Reshaping a nanobody interface against a bacterial DUF1064 protein

The nanobody covered a mixed surface on its target, a bacterial DUF1064 domain-containing protein: strands bearing charged and hydrophobic side chains, one side of a helix, and neighbouring loops. All structures and effects were computed, with each effect based on a model's rating of the predicted interface.

Target sequence: MRIRKGKARARRVPGTMNKTEQAYNEVLQTRLEAGELLSVKFEPMKLRLADRTFYEPDFLVVLSNGEMEFHEVKGRPGQGPGGWMDDARVKIKVAAKEYWEYHFVGVSKLPRDGGWKVERF

Starting nanobody: EVQLLESGGGLVQAGDSLRLSCAASGRTENIYAMGWFRQAPGKEREFVAAILVYTDITYYADSVKGRFTISRDNAKNTVYLQMNSLKPEDTAIYYCAATEYIYPDKVEQFSKYDYWGQGTQVTVSS

Co-folded model of the target and the binder:
């Protein structure tokens, strides 16, 4: 997977951010410029959870201290109350147990304020 | 829910040092940033310092840069404010605050913090 869109824009294909992911990427870019992060990668990899069951986190971020976090954006179109689909929360919890070497973080946008609520798994 | 408890305040003379502590308890795993704010009589609450929990990146108000240091002990869920070269102008109630929300470049805004301690008085006499 590679993020980076062509010069004009990327959309509708695998590896293309939806509007909510784009908004969060702007937050991540600000944190990168501020020195909080060392790198940000969109759709970095698929994590195998079981036979034929995979989870693809939205972002991999590397913190300034070298720790690695997978971030999952909540509140995407089609998601139920609380911004999570049922299977998404299950997959994140399973991934957090199986891939304990990494941290797993859900983020959801506040409706009016531009802030993103953190939930760690 | 997160609870914050400040300690370390007191009466000191100008030029002295004090160390404030803020212990966080409850569901602390989702905290993004912790900070210190202060309020002098008749004034609005003002930003002092903040620390990002997982990166230990720090921010300071201009009025305290070089004199105050914020630090964190992750094992104890405790944030410290080391206050050196204290001035009468530093007299205030000091409040610890925490937020579970990411607001890049907004750590100095008190409205972005969800949890607050009851405050600890720092009085600096001339």
């Amino acid at each position: 997977m590679r993020i980076r869109k062509g010069k004009a824009r990327a959309r509708r294909v695998p590896g293309t951010m939806n509007k909510t992911e784009q908004a969060y990427n702007e937050v991540l870019q600000t944190r990168l410029e501020a020195g909080e992060l060392l790198s940000v990668k969109f759709e970095p990899m698929k994590l195998r959870l079981a036979d034929r069951t995979f989870y693809e986190p939205d972002f991999l971020v590397v913190l300034s201290n070298g720790e690695m976090e997978f971030h999952e954006v909540k509140g995407r179109p089609g998601q139920g109350p609380g911004g999570w689909m049922d299977d998404a929360r299950v997959k994140i919890k399973v991934a957090a147990k199986e891939y304990w070497e990494y941290h797993f973080v859900g983020v959801s946008k506040l409706p009016r304020d531009g802030g993103w609520k953190v939930e760690r798994f | 829910e997160v609870q914050l408890l400040e300690s370390g305040g007191g009466l000191v003379q100008a030029g002295d040092s004090l160390r404030l502590s803020c212990a966080a308890s409850g569901r602390t795993e989702n905290i993004y940033a912790m900070g210190w704010f202060r309020q002098a009589p008749g004034k609005e609450r003002e930003f002092v310092a903040a620390i990002l929990v997982y990166t230990d990146i720090t921010y300071y108000a201009d009025s305290v840069k070089g004199r105050f240091t914020i630090s964190r002990d992750n094992a104890k869920n405790t944030v410290y404010l080391q206050m050196n070269s204290l001035k009468p102008e530093d007299t205030a109630i000091y409040y610890c605050a925490a937020t579970e929300y990411i607001y890049p470049d907004k750590v100095e805004q008190f409205s972005k913090y969800d949890y607050w301690g009851q405050g600890t008085q720092v009085t600096v006499s001339s």

Residues are numbered sequentially along each chain, without an antibody numbering scheme. Each round altered the current lead, meaning the best design so far.

Round 1. Ile102Arg/Tyr103Ile/Asp105Ile changed the binder's third binding loop, CDR3. Ile102 had touched target Val118 and shared a backbone hydrogen bond with Trp116, Tyr103 had covered the target's Asp113–Gly115 loop, and Asp105 had grazed target Thr30. Predicted binding was far weaker. The model could not place the variant reliably, leaving no contacts to explain the loss.

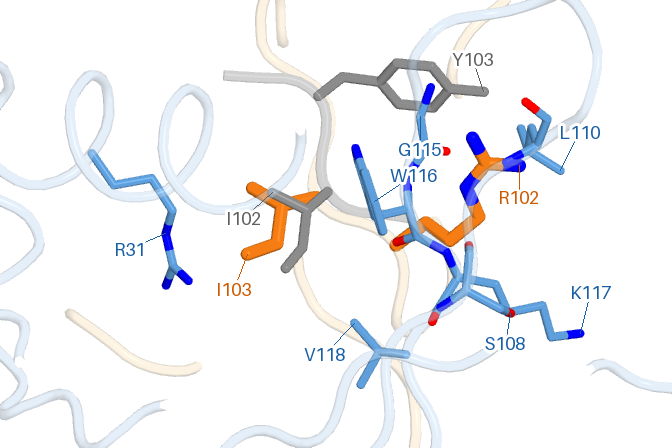
Ile102Arg/Tyr103Ile overlaid on the earlier pose near target Gly115, Trp116 and Val118, with old side chains gray, new ones orange and target residues blue. Dashes in these pictures mark polar contacts in a single prediction; the discussion ignores those that don't recur across predictions.

Round 2. Tyr32Thr/Glu100Ser/Tyr103Ile spanned CDR1 and CDR3. Tyr32 had hydrogen-bonded to target Glu36, Glu100 had formed a salt bridge with target Lys117, and Tyr103 had lain along the Asp113 loop. The variant underperformed badly in silico. Thr32 met target Val118, Ser100 hydrogen-bonded to Lys117, and Ile103 found no lasting partner. Binder Asp114 took over the salt bridge, apparently without making up for the lost contacts.

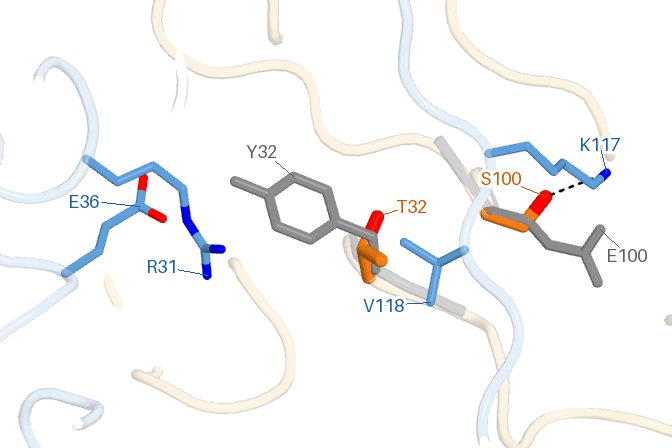
Glu100Ser/Tyr32Thr with target Arg31, Glu36, Lys117 and Val118.

Round 3. Tyr32Met/Leu52Pro/Asp105Leu replaced Tyr32 and CDR2's Leu52, both touching target Glu36, and the peripheral Asp105. Predicted affinity fell sharply, and no dependable binding orientation emerged. Proline restricts the backbone and may have distorted CDR2, but its effect was not isolated.

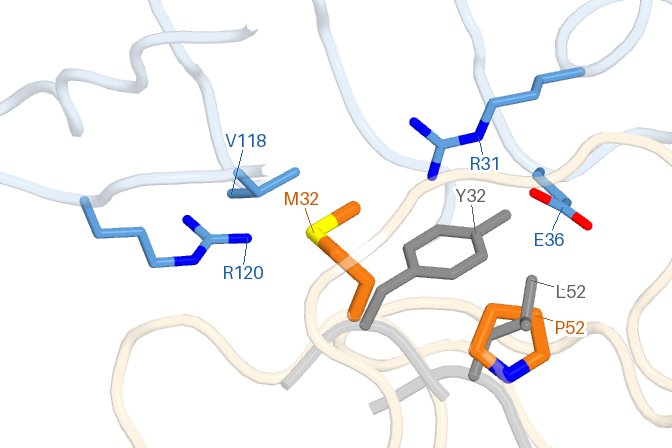
Tyr32Met/Leu52Pro near target Arg31, Glu36, Val118 and Arg120.

Round 4. Tyr54Trp/Tyr103Gly/Lys112Arg altered CDR2 and CDR3. Tyr54 had hydrogen-bonded to target Asn65 and Arg120, Tyr103 had covered the Asp113 loop, and Lys112 had lacked a consistent partner. By the model, this variant was much less likely to bind. Its placement was uncertain, so the loss of the Tyr103 ring was only one possible cause.

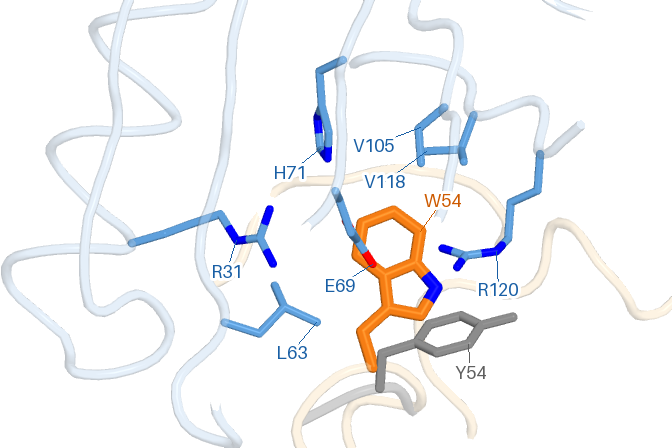
Tyr54Trp beside target Leu63, Glu69 and Arg120.

Round 5. Glu100Asp shortened the CDR3 acid that had paired with target Lys117 and bonded backbone to backbone with Val118. Predicted binding was stronger, and this became the current lead. Asp100 kept both interactions and also rested against Lys117, although binder Tyr54 lost its hydrogen bond to target Arg120. The shorter side chain probably presented the same charge with a snugger fit.

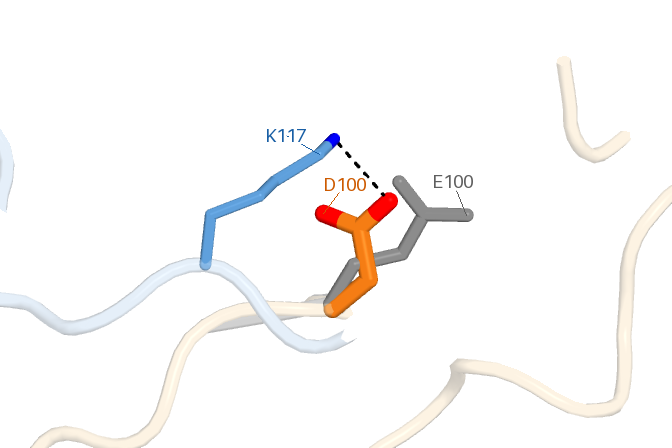
Glu100Asp beside target Lys117.

Round 6. Ile57Val/Asp100Glu/Ile102Leu restored the longer acid opposite target Lys117 and replaced isoleucines touching target Glu36 (Ile57) and Tyr24 and Val118 (Ile102). Predicted affinity was far lower. Val57 stayed against Glu36, but Glu100 only skimmed the target strand, and Leu102 turned toward the target helix at Val27 and Arg31. Together, the CDR3 substitutions seemed to loosen the hold on that strand.

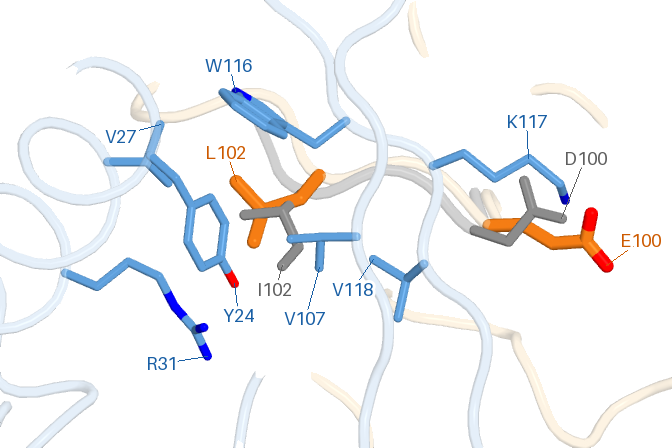
Ile102Leu/Asp100Glu among target Val27, Arg31, Trp116, Lys117 and Val118.

Round 7. Tyr103Ser removed the ring that had covered target Asp113, Gly114 and Gly115 and hydrogen-bonded to Asp113. This substitution alone made predicted binding much weaker. Serine scarcely reached the glycines, and new contacts from binder Tyr101 and Asp114 to target Arg112 did not compensate. Glycines leave their backbone exposed, which probably suited a broad, flat ring.

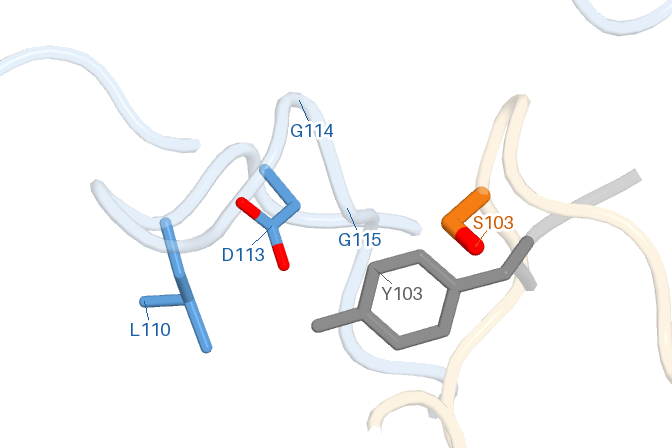
Tyr103Ser with target Leu110, Asp113, Gly114 and Gly115.

Round 8. Glu29Arg/Asn30Asp/Tyr54Ser changed residues around target Arg120. Glu29 had brushed it, Asn30 had bonded to its backbone while touching Val118 and Glu119, and Tyr54 had leaned against it. The variant outperformed the current lead in silico and replaced it. Arg29 hydrogen-bonded to the Arg120 backbone, Asp30 preserved the asparagine's contacts, and Ser54 gained a hydrogen bond to Arg120. These added bonds plausibly helped, though no single substitution could be credited. Binder Tyr103 lost its hydrogen bond to target Asp113, suggesting that its ring mattered more than that bond.

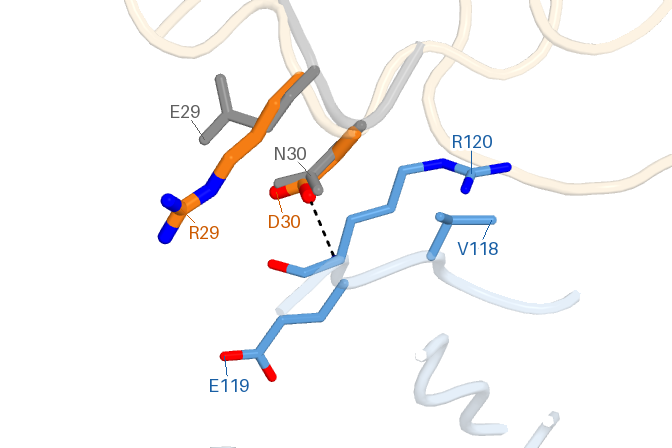
Asn30Asp/Glu29Arg along target Val118, Glu119 and Arg120.

Round 9. Arg29Phe/Ser54Gly/Ile57Val exchanged the new hydrogen-bonding partners of target Arg120 and trimmed the isoleucine beside target Glu36. Predicted affinity was lower. Phe29 lay against Arg120, Gly54 retained only its backbone bond to target Asn65, and Val57 still touched Glu36. Losing the Arg120 bonds may have outweighed new ones from binder Tyr32 and Tyr59 to target Arg31 and Glu36, respectively.

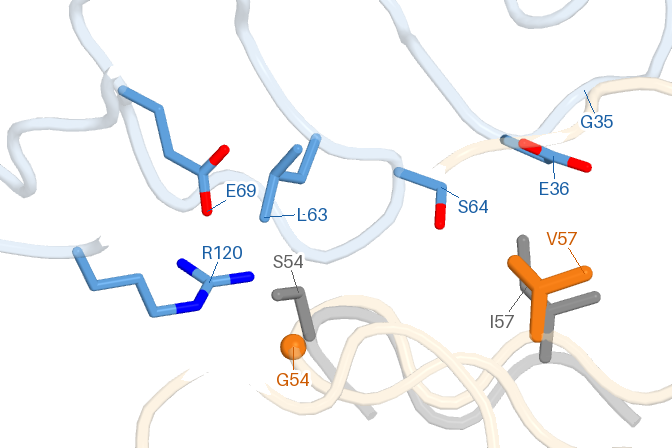
Ser54Gly/Ile57Val near target Glu36, Leu63, Glu69 and Arg120.

Round 10. Pro104Leu altered the CDR3 residue resting on Val27 and Thr30 of the target helix. The model rated it less likely to bind. Leucine touched the same residues, so the contacts did not explain the decline. Proline's rigidity may have helped to shape the loop.

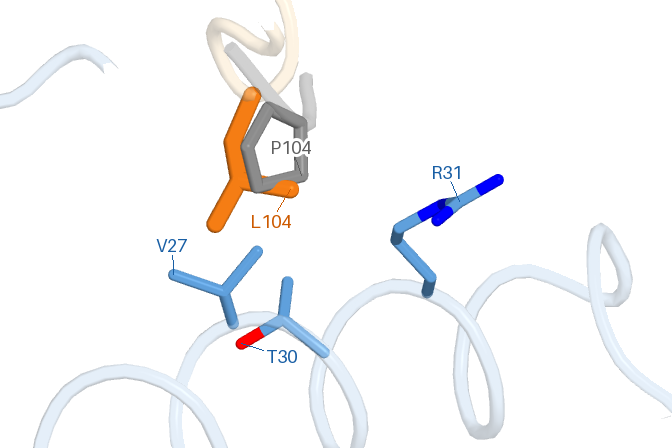
Pro104Leu against target Val27, Thr30 and Arg31.

Round 11. Tyr101Asp put an acid where a ring had contacted target Leu110, Arg112, Gly115, Trp116 and Lys117. Predicted binding weakened greatly. Asp101 gained a salt bridge to Arg112 and a hydrogen bond to the Trp116 backbone, but no longer nestled against Trp116 or Lys117. The lost packing, plus the cost of stripping water from a charge, probably exceeded those gains.

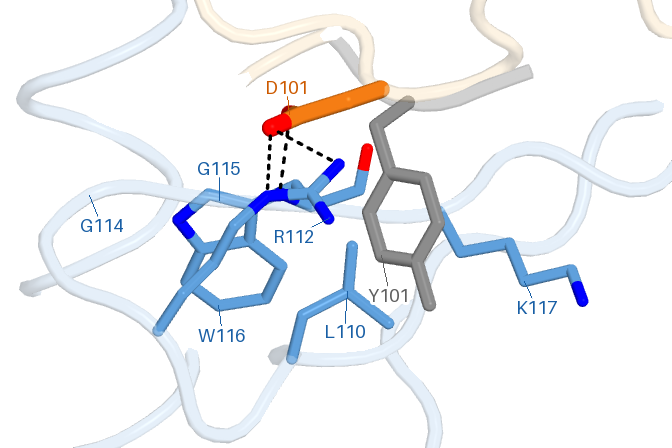
Tyr101Asp among target Leu110, Arg112, Trp116 and Lys117.

Round 12. Arg29Gln removed the charge from the CDR1 residue bonded to the backbone of target Arg120. Predicted affinity was essentially unchanged, and the current lead kept arginine. Gln29 bonded to Arg120 through its own backbone, suggesting that a positive charge was dispensable here.

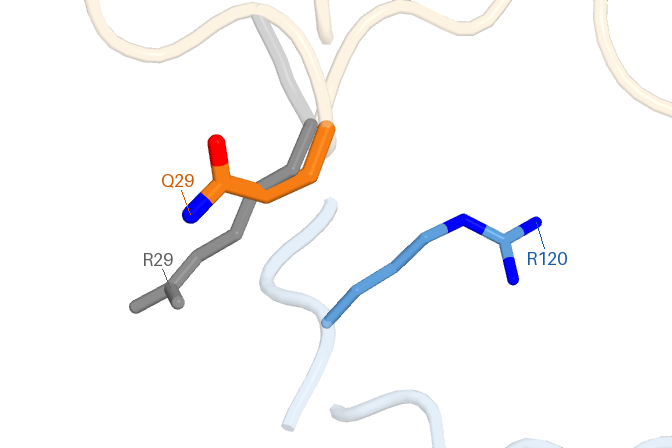
Arg29Gln beside target Arg120.

Round 13. Asp30Tyr/Tyr59Gln/Asp114Trp involved every binding loop. Asp30 had engaged target Val118 through Arg120, Tyr59 had grazed target Glu36, and Asp114 had formed a salt bridge with target Arg112. In silico, the variant underperformed by a wide margin. Tyr30 engaged only Glu119, while Gln59 and Trp114 made no persistent contact. Reduced strand contact, the missing salt bridge or both could have been responsible.

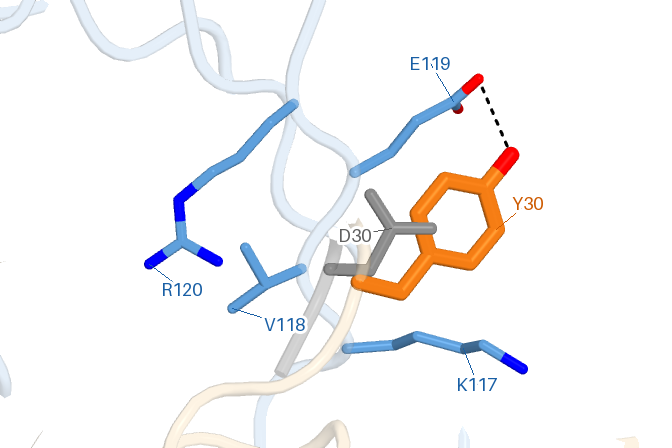
Asp30Tyr along target Lys117, Val118, Glu119 and Arg120.

Round 14. Thr55Asn/Ile57Arg/Ile102Val replaced side chains lying against target Leu63, Glu36 and Val118, respectively. The result was far less likely to bind, by the model. Asn55 hydrogen-bonded to target Ser64 and the Glu36 backbone, and Arg57 to the Ala34 backbone. Val102 kept its backbone bond to target Trp116 but lost Val118. That hydrophobic contact may have mattered more than the added bonds, though the CDR2 substitutions could also have hurt.

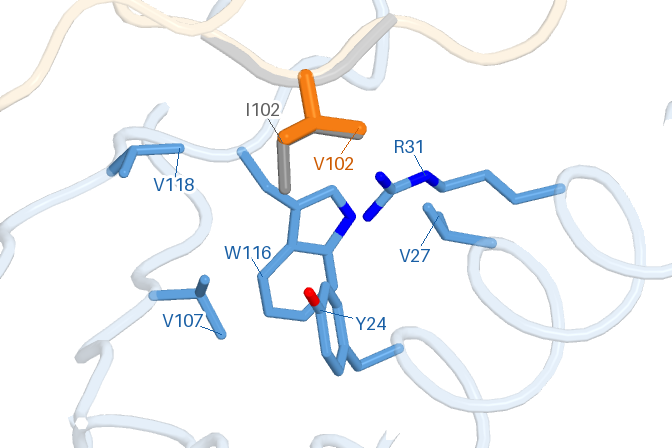
Ile102Val near target Tyr24, Val107, Trp116 and Val118.

Round 15. Thr55Ser/Ile57Val/Tyr101Val shrank side chains touching target Leu63, Glu36 and the patch from Leu110 to Lys117, respectively. Predicted affinity was higher, making this the current lead. Ser55 and Val57 kept their partners, and Val101 held Leu110, Gly115, Trp116 and Lys117, preserving packing that aspartate had lost. Binder Tyr32 switched its hydrogen bond from target Glu36 to Arg31. Smaller side chains may have let the loops settle better, but their individual contributions remained unresolved.

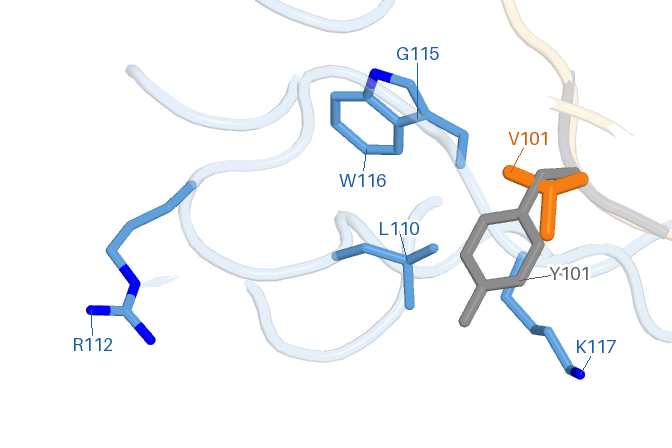
Tyr101Val among target Leu110, Gly115, Trp116 and Lys117.

The best design overall carried Glu29Arg/Asn30Asp/Tyr54Ser/Thr55Ser/Ile57Val/Glu100Asp/Tyr101Val. Its predicted binding was far stronger than the starting nanobody's, and its interface was modelled with confidence.

Final nanobody: EVQLLESGGGLVQAGDSLRLSCAASGRTRDIYAMGWFRQAPGKEREFVAAILVSSDVTYYADSVKGRFTISRDNAKNTVYLQMNSLKPEDTAIYYCAATDVIYPDKVEQFSKYDYWGQGTQVTVSS

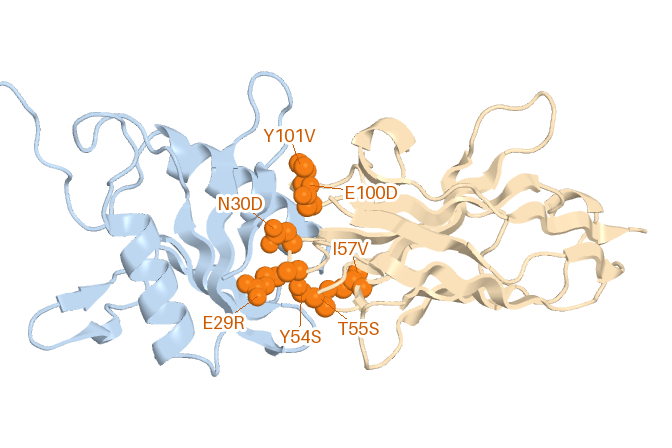
The whole final complex, with the target pale blue, the binder pale orange and side chains that differ from the start as orange spheres.

The predictions favored a CDR3 fitted closely to the target's Trp116–Val118 strand, with backbone hydrogen bonds from binder positions 100 and 102. The preferred side chains were a short acid at 100 for target Lys117, a hydrophobic residue at 101, isoleucine at 102 for Val118, tyrosine at 103 over the glycine loop, and proline at 104 against the helix. The case for Ile102 rested only on combined substitutions.

Elsewhere, also judging mainly from combinations, the model favored hydrogen-bonding residues at binder positions 29, 30 and 54 around target Arg120, and compact ones at 55 and 57 against target Leu63 and Glu36. The clearest things to avoid were an acid at 101, loss of the ring at 103 and leucine at 104. New polar bonds did not rescue predicted binding when CDR3 packing was lost.